Student: The target is a cyclic-phosphate processing receiver domain-containing protein, with this sequence: MIDLWLDDERDPEDPRVQELFNADAGMVWVKTVDAAMARLRQGNVGFISLDHDLGTTATGYDLACWIEQRAFHNELPRLAWRVHSANTVGASAIRRAMENADRYWIDHERNASEPESSL

The starting design is a 72-residue minibinder: QLSPAERREAYAEAHRGLFERDMGELEASERVREAYAAFVAKPASEMDSDELFERVLAVRRALLEELLRRRQ

Backbone model:
Amino acid sequence: MIDLWLDDERDPEDPRVQELFNADAGMVWVKTVDAAMARLRQGNVGFISLDHDLGTTATGYDLACWIEQRAFHNELPRLAWRVHSANTVGASAIRRAMENADRYWIDHERNASEPESSL
Amino acid sequence: QLSPAERREAYAEAHRGLFERDMGELEASERVREAYAAFVAKPASEMDSDELFERVLAVRRALLEELLRRRQ
């Protein structure tokens, strides 16, 4: 299981980033939505911390929506998450999407006795 | 248990209601309305999952960008 740090600028190995943003040196640093999606598709991510602003038109919100969609379809293993963005509007949007993902994962876990979930 | 096509329709329906509510509350811009029109122009059952996601995401991006612009 690996932990992802989605941030285009702040290095999770930097002690100041650890102190100010709750990063951890053991986290795998990904700088883009595409890089995060590639790691998530491997199925071995247990945790992600998301920034919103990534220096491109694609944002942490785009990734959160993708995670939510995958969770809805039961196509991504459940992971824990946190948001570490100073963009309060973006952070709230990410939390809403990830809370939806949590609800979908809980629904799938409730149905785990059904044959579909065992495929 | 829902089939894959039924899940796509349920996904689309879940967002459609929320989008209509959010668009009304925000007095949404032409950009938001255009993205929504594209999302509803084709039944979700006629899209694959990637196409459906991209149309849903376009509406979600447009709504968030409106909120971010108003924050300033």
């Amino acid at each position: 299981m690996i932990d992802l740090w989605l941030d285009d600028e702040r290095d999770p190995e930097d002690p100041r980033v650890q102190e100010l943003f709750n990063a951890d040196a053991g986290m795998v640093w990904v700088k883009t939505v595409d890089a995060a999606m590639a790691r998530l598709r491997q199925g071995n991510v247990g945790f992600i911390s998301l920034d919103h602003d990534l220096g491109t038109t694609a944002t942490g919100y785009d990734l959160a929506c993708w995670i939510e969609q995958r969770a809805f379809h039961n196509e991504l293993p459940r992971l824990a998450w946190r948001v570490h963005s100073a963009n309060t509007v973006g952070a709230s949007a990410i939390r809403r999407a990830m809370e939806n993902a949590d609800r979908y994962w809980i629904d799938h876990e409730r149905n785990a006795s059904e044959p579909e979930s065992s495929l | 248990q829902l089939s894959p096509a039924e899940r796509r329709e349920a996904y689309a329906e879940a967002h459609r209601g929320l989008f209509e509510r959010d668009m009304g509350e925000l007095e949404a811009s032409e950009r938001v309305r255009e993205a929504y029109a594209a999302f509803v122009a084709k039944p979700a059952s006629e899209m694959d999952s990637d196409e459906l996601f991209e149309r849903v995401l376009a509406v979600r991006r447009a709504l968030l960008e409106e909120l971010l612009r108003r924050r300033q």

How does it sit on the target?

Tutor: Every structure and outcome here comes from computation rather than measurement. The binder mainly uses its third helix. There, Phe53 lies against target Cys65, Trp66 and Gln69, and Leu57 meets target Cys65. Binder Arg60 rests on target Tyr61 and Cys65, hydrogen-bonds to that tyrosine and forms a salt bridge with target Glu68, while binder Arg61 pairs with target Asp62.

Farther along, binder Leu64 covers target Tyr61, Val89 and Ala93. Binder Leu68 and Arg71 also touch that valine, and Arg71 hydrogen-bonds to target Asn87. From the first helix, Tyr11 leans on target Gln69 and Phe72.

Student: What does Ala14→Ile/Ser49→Glu do in the first round?

Tutor: Predicted affinity rises, and this becomes the running best. In the first helix, Ala14 has no stable target contact, whereas the larger isoleucine reaches target Phe72. In the third, Ser49 only grazes target Gln69; Glu49 makes a backbone hydrogen bond to it and rests against target His73, though near the like charge of target Glu75. Either change could account for the gain.

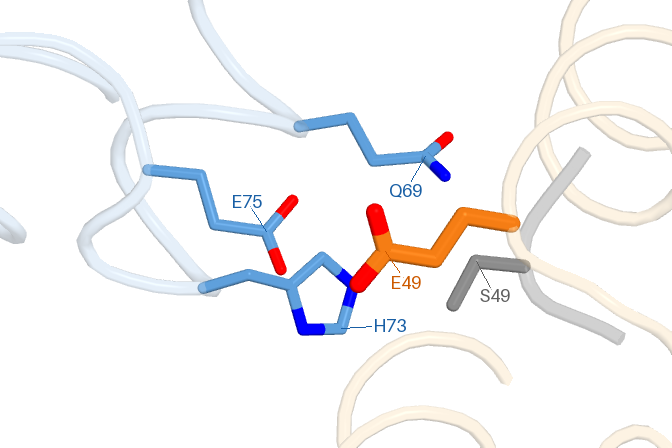
Ser49→Glu beside target Gln69, His73 and Glu75, with the old side chain gray, the new one orange and target residues blue. The close-ups each come from a single predicted structure, whose polar contacts are dashed; the text follows the consensus of the predictions, so the two can differ.

Student: What about adding Ala10→Arg/Leu52→Asp/Arg60→Met/Arg61→Ile?

Tutor: That is predicted to bind far worse, and the binder can no longer be placed reliably. Binder Ala10 and Leu52 only brush the target beforehand, but the two arginines form salt bridges that methionine and isoleucine cannot. Losing those is a plausible cause, although the four changes cannot be separated.

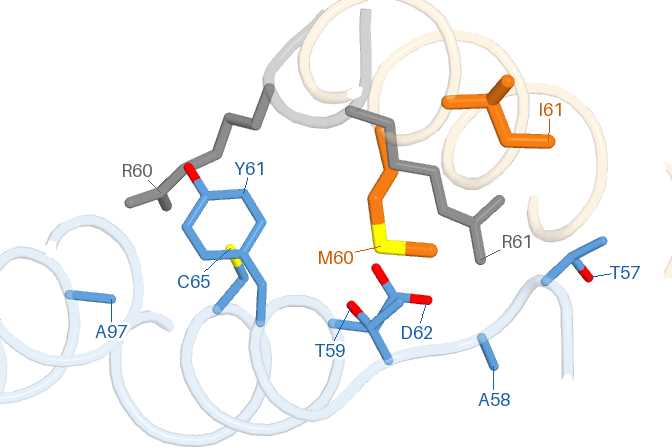
Arg60→Met/Arg61→Ile laid onto the earlier design's pose, near target Tyr61, Asp62 and Cys65.

Student: How does Leu18→Glu fare?

Tutor: It is predicted to strengthen binding and is carried forward. Leu18, in the first helix, has no lasting target contact, and the glutamate only skims target Arg96 and Asn100. Nearby, binder Asp22 gains a salt bridge to target Arg96, while binder Glu49 loses its backbone hydrogen bond and Leu57 its contact with target Asp62. The benefit may be indirect, through that new charge pair.

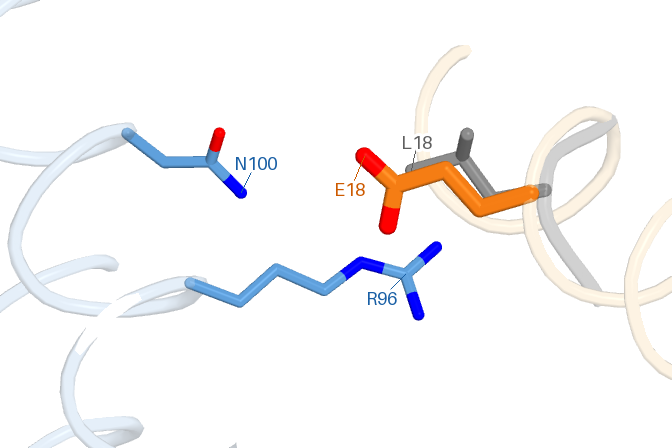
Leu18→Glu with target Arg96 and Asn100.

Student: And Leu64→Met, in the third helix?

Tutor: Predicted affinity falls steeply. In the running best, Leu64 fits among target His52, Tyr61, Val89 and Ala93. Methionine keeps the tyrosine and valine and adds target Gly90, but loses the histidine and alanine. Both side chains are hydrophobic, so shape probably matters here.

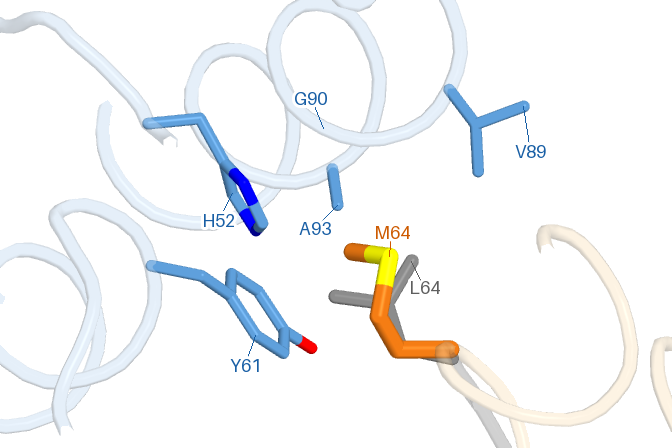
Leu64→Met among target His52, Tyr61, Val89, Gly90 and Ala93.

Student: What happens with Arg7→Leu/Leu64→Val?

Tutor: The pair is predicted to weaken binding greatly. At position 7 in the first helix, leucine lies against target Phe72 just as arginine does. The shorter Val64, however, retains only target Tyr61. Binder Glu49 and Leu57 recover their lost contacts without rescuing the design, so thinner packing at 64 is the likelier cause in this setting.

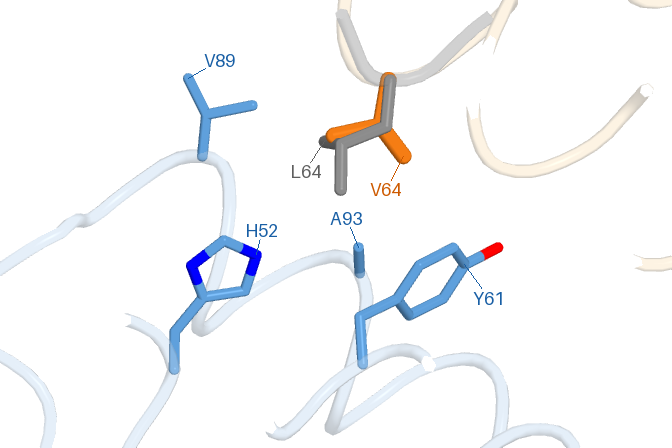
Leu64→Val with target His52, Tyr61, Val89 and Ala93.

Student: And the combination Arg61→Asn/Leu64→Val?

Tutor: It too is predicted to bind much worse. Val64 again reaches only target Tyr61. Binder Asn61, short and neutral, gives up the salt bridge to target Asp62 and just brushes that same tyrosine. Both losses may contribute.

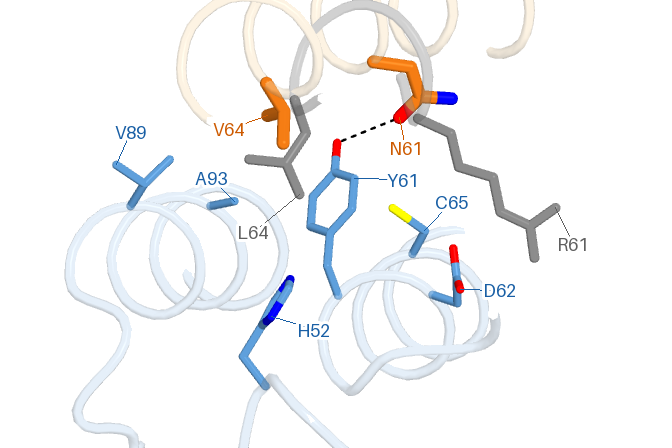
Arg61→Asn/Leu64→Val near target His52, Tyr61, Asp62 and Val89.

Student: What comes of Arg7→Asn/Tyr11→Leu?

Tutor: Predicted affinity is about level, so the running best stands. Leu11 preserves the tyrosine's contacts with target Gln69 and Phe72, suggesting that a ring is not essential there. Asn7 has only a glancing contact with target Phe72 and His73. Elsewhere, binder Glu49 gains hydrogen bonds, while Arg60 loses its hydrogen bond and Leu64 slips off target Ala93, so the shifts may offset each other.

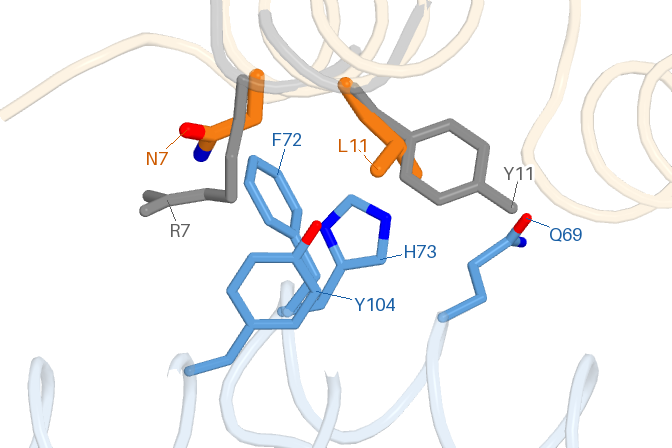
Arg7→Asn/Tyr11→Leu beside target Gln69, Phe72, His73 and Tyr104.

Student: How about Ile14→Phe/Glu49→Tyr?

Tutor: Predicted affinity falls a long way. Phe14 meets target Asn100 in place of the isoleucine's partner, Phe72. Tyr49 stays against target His73 and makes a backbone hydrogen bond to target Gln69, and binder Glu18 gains a salt bridge to target Arg96. The lost hydrophobic contact might outweigh those gains, but neither change is tested alone.

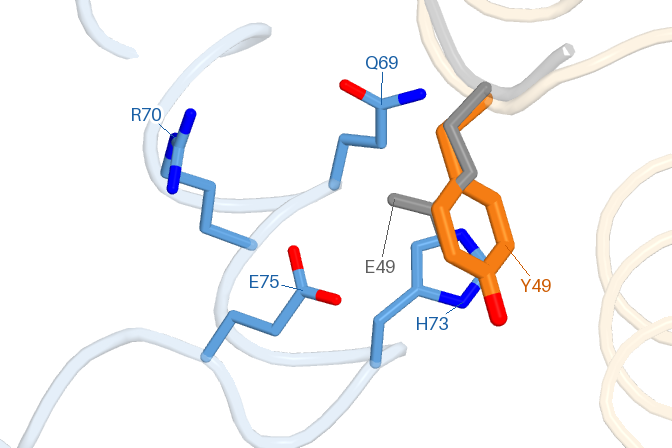
Glu49→Tyr with target Gln69, Arg70, His73 and Glu75.

Student: What does Phe53→Tyr do?

Tutor: It is predicted to weaken binding sharply. The ring still lies against target Trp66 and Gln69 but leaves Cys65. New contacts from binder Ile14 to target Tyr104 and from binder Glu18 to target Asn100 do not make up for it. Tyrosine adds only a hydroxyl, so this site seems to accommodate the extra bulk or polarity poorly.

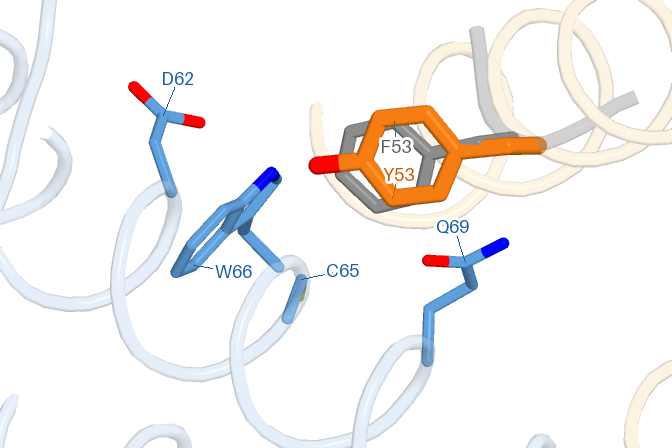
Phe53→Tyr beside target Asp62, Cys65, Trp66 and Gln69.

Student: And Gly24→Glu?

Tutor: Predicted binding hardly moves, and the change is not kept. Neither residue makes a stable target contact from this spot in the first helix.

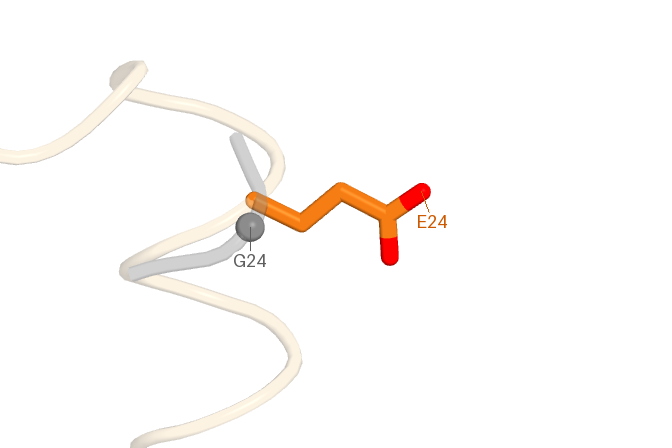
Gly24→Glu, with no target residue close enough to draw.

Student: What about Phe19→Ile/Gly24→Glu/Leu64→Val/Leu68→Glu?

Tutor: This design is predicted to bind better, and all four changes enter the running best. Binder positions 19 and 24 have no steady target contact before or after, and Val64 again keeps only target Tyr61. Binder Glu68 preserves the leucine's contact with target Val89 and adds a hydrogen bond to target Asn87, despite the nearby negative charge of target Asp53. Binder Glu18 also gains a hydrogen bond to target Asn100.

Val64 appears in two heavy losses and now in a gain, so its effect may depend on its neighbours. The new hydrogen bonds could compensate for its reduced packing, but no single change can be credited.

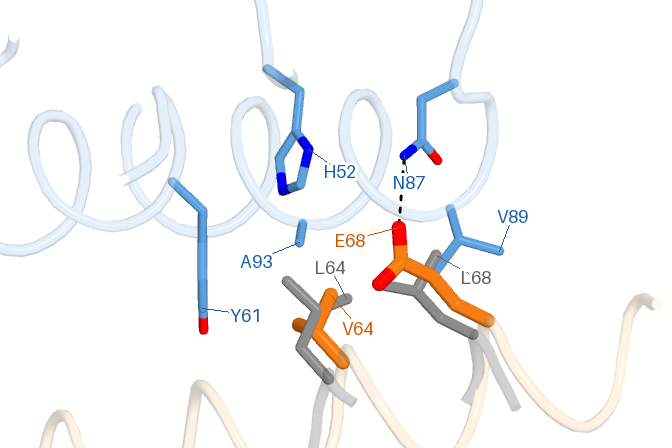
Leu64→Val/Leu68→Glu with target His52, Tyr61, Asn87, Val89 and Ala93.

Student: How does Arg7→Leu fare alone on that design?

Tutor: Predicted affinity is essentially unchanged, and Arg7 stays. Either side chain merely grazes target Phe72 and His73. That supports Val64 as the cause of the earlier loss with Arg7→Leu/Leu64→Val, although the surrounding design now differs.

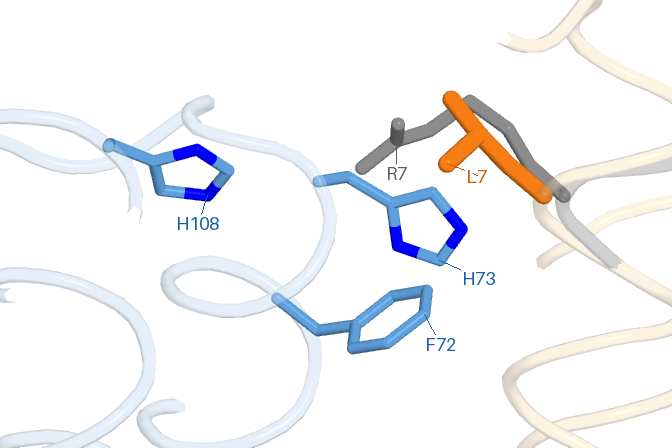
Arg7→Leu near target Phe72, His73 and His108.

Student: And Arg31→Glu?

Tutor: It is predicted to bind about equally well and is not adopted. Position 31 lies in the second helix, where neither residue engages the target, which probably explains why reversing the charge matters so little.

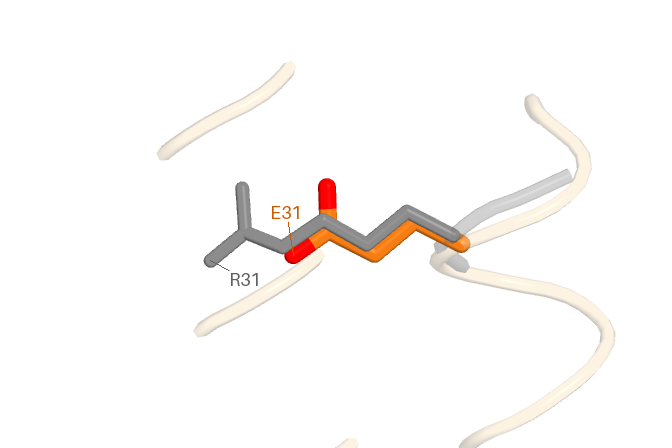
Arg31→Glu, with no target residue within drawing range.

Student: What follows from Asp22→Glu/Arg60→Val?

Tutor: Predicted affinity falls drastically, with no dependable bound arrangement. Valine has neither the reach nor the charge to replace Arg60 against target Tyr61, Cys65 and Glu68. That is the likelier problem, though lengthening binder Asp22 could also disturb its salt bridge to target Arg96.

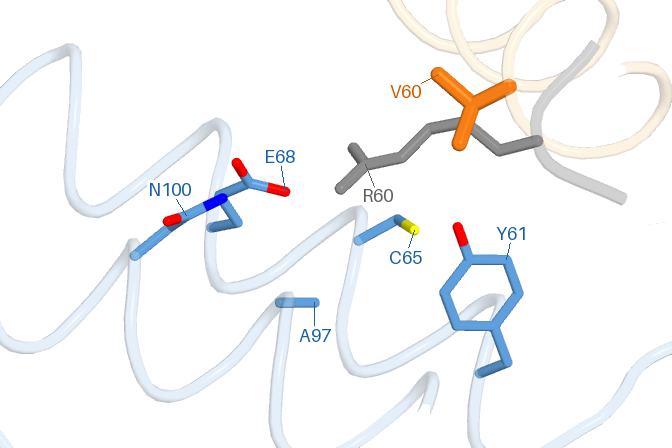
Arg60→Val with target Tyr61, Cys65 and Glu68.

Student: What about Val64→Trp?

Tutor: It is predicted to bind far worse. Tryptophan touches more of the target, adding His52, Val89 and Gly90 to Tyr61. However, binder Glu68, a helical turn away, loses its hold on target Asn87 and Val89. The bulky ring may gain its own contacts by displacing its neighbour.

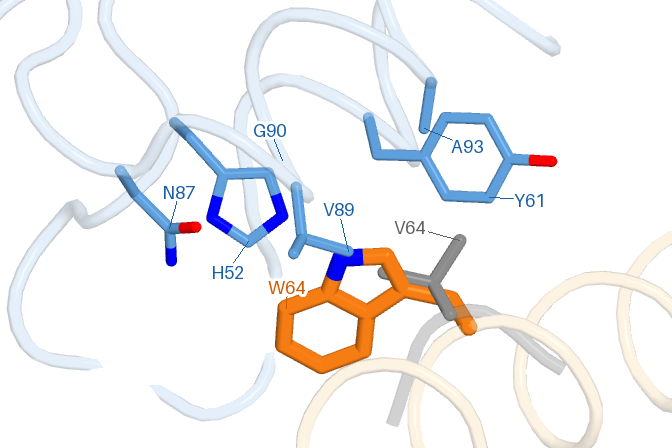
Val64→Trp among target His52, Tyr61, Asn87, Val89 and Gly90.

Student: How does Glu34→Ala/Arg60→Glu turn out?

Tutor: The pair is predicted to weaken binding severely, leaving the binder's placement uncertain. Glu34, in the second helix, has no regular target contact to lose. Glutamate at 60 would face target Glu68 with a like charge, turning attraction into repulsion. Suspicion again falls on losing Arg60, though it is not changed in isolation.

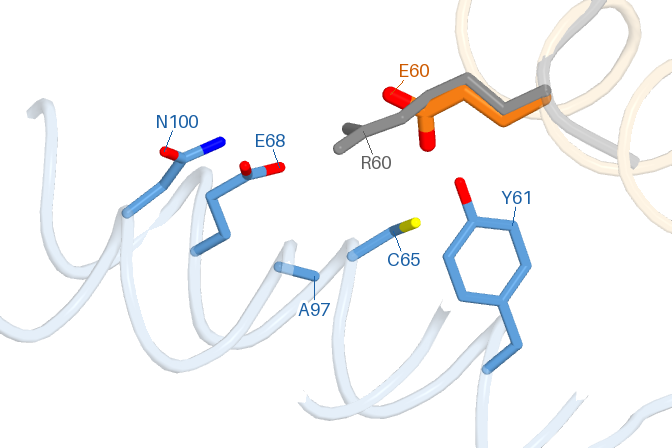
Arg60→Glu laid onto the earlier design's pose, near target Tyr61, Cys65 and Glu68.

Student: And His15→Val?

Tutor: Predicted affinity holds about steady, so the running best remains. His15, in the first helix, lightly touches target Glu68 and Tyr104, and valine skims only the glutamate. Binder Tyr11 gains contacts with target Glu68 and His73, while binder Phe53 leaves target Gln69 and Arg60 loses its hydrogen bond. These shifts may roughly cancel.

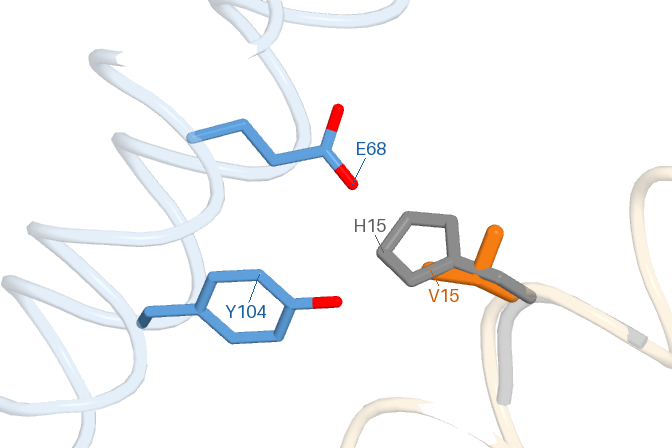
His15→Val beside target Glu68 and Tyr104.

Student: Which design is best overall?

Tutor: The one carrying Ala14→Ile/Leu18→Glu/Phe19→Ile/Gly24→Glu/Ser49→Glu/Leu64→Val/Leu68→Glu. It is predicted to bind far better than the start, with a confidently modelled interface. Its sequence is: QLSPAERREAYAEIHRGEIERDMEELEASERVREAYAAFVAKPASEMDEDELFERVLAVRRALVEELERRRQ

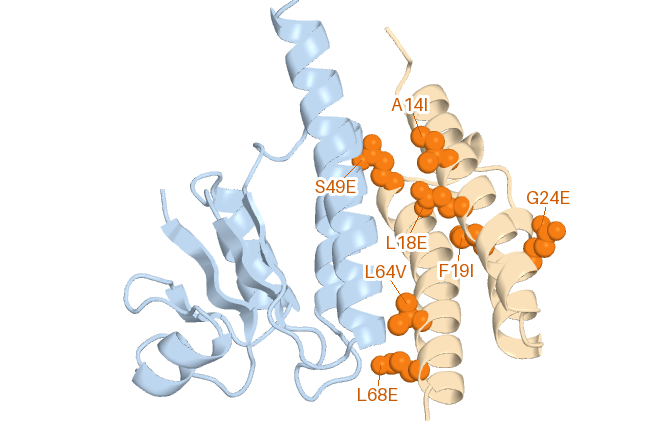
The whole final complex, with the target pale blue, the binder pale orange and side chains that differ from the start as orange spheres.

Student: So what does this target want from a binder?

Tutor: The predictions favor a third helix that combines hydrophobic packing with matched charges. Binder Phe53 and Leu57 cover the patch around target Cys65, while Arg60 and Arg61 pair with target Glu68 and Asp62. Binder position 64 suits a modest branched side chain against target Tyr61: leucine, or valine alongside the changes that accompany it in the best design. Binder Leu67, Glu68 and Arg71 gather on target Val89, with the glutamate also hydrogen-bonding to target Asn87. At the helix's other end, Glu49 rests on target His73.

In the first helix, they favor side chains at 11 and 14 that offer hydrophobic surface to target Phe72, and acidic ones at 18 and 22 near target Asn100 and Arg96. Binder positions 7, 15, 24 and 31 appear tolerant of the substitutions tried.

They argue against tyrosine at binder position 53 and methionine or tryptophan at 64. Replacing Arg60 also looks risky, as does combining aromatic residues at 14 and 49, though that evidence comes from rounds with several changes at once.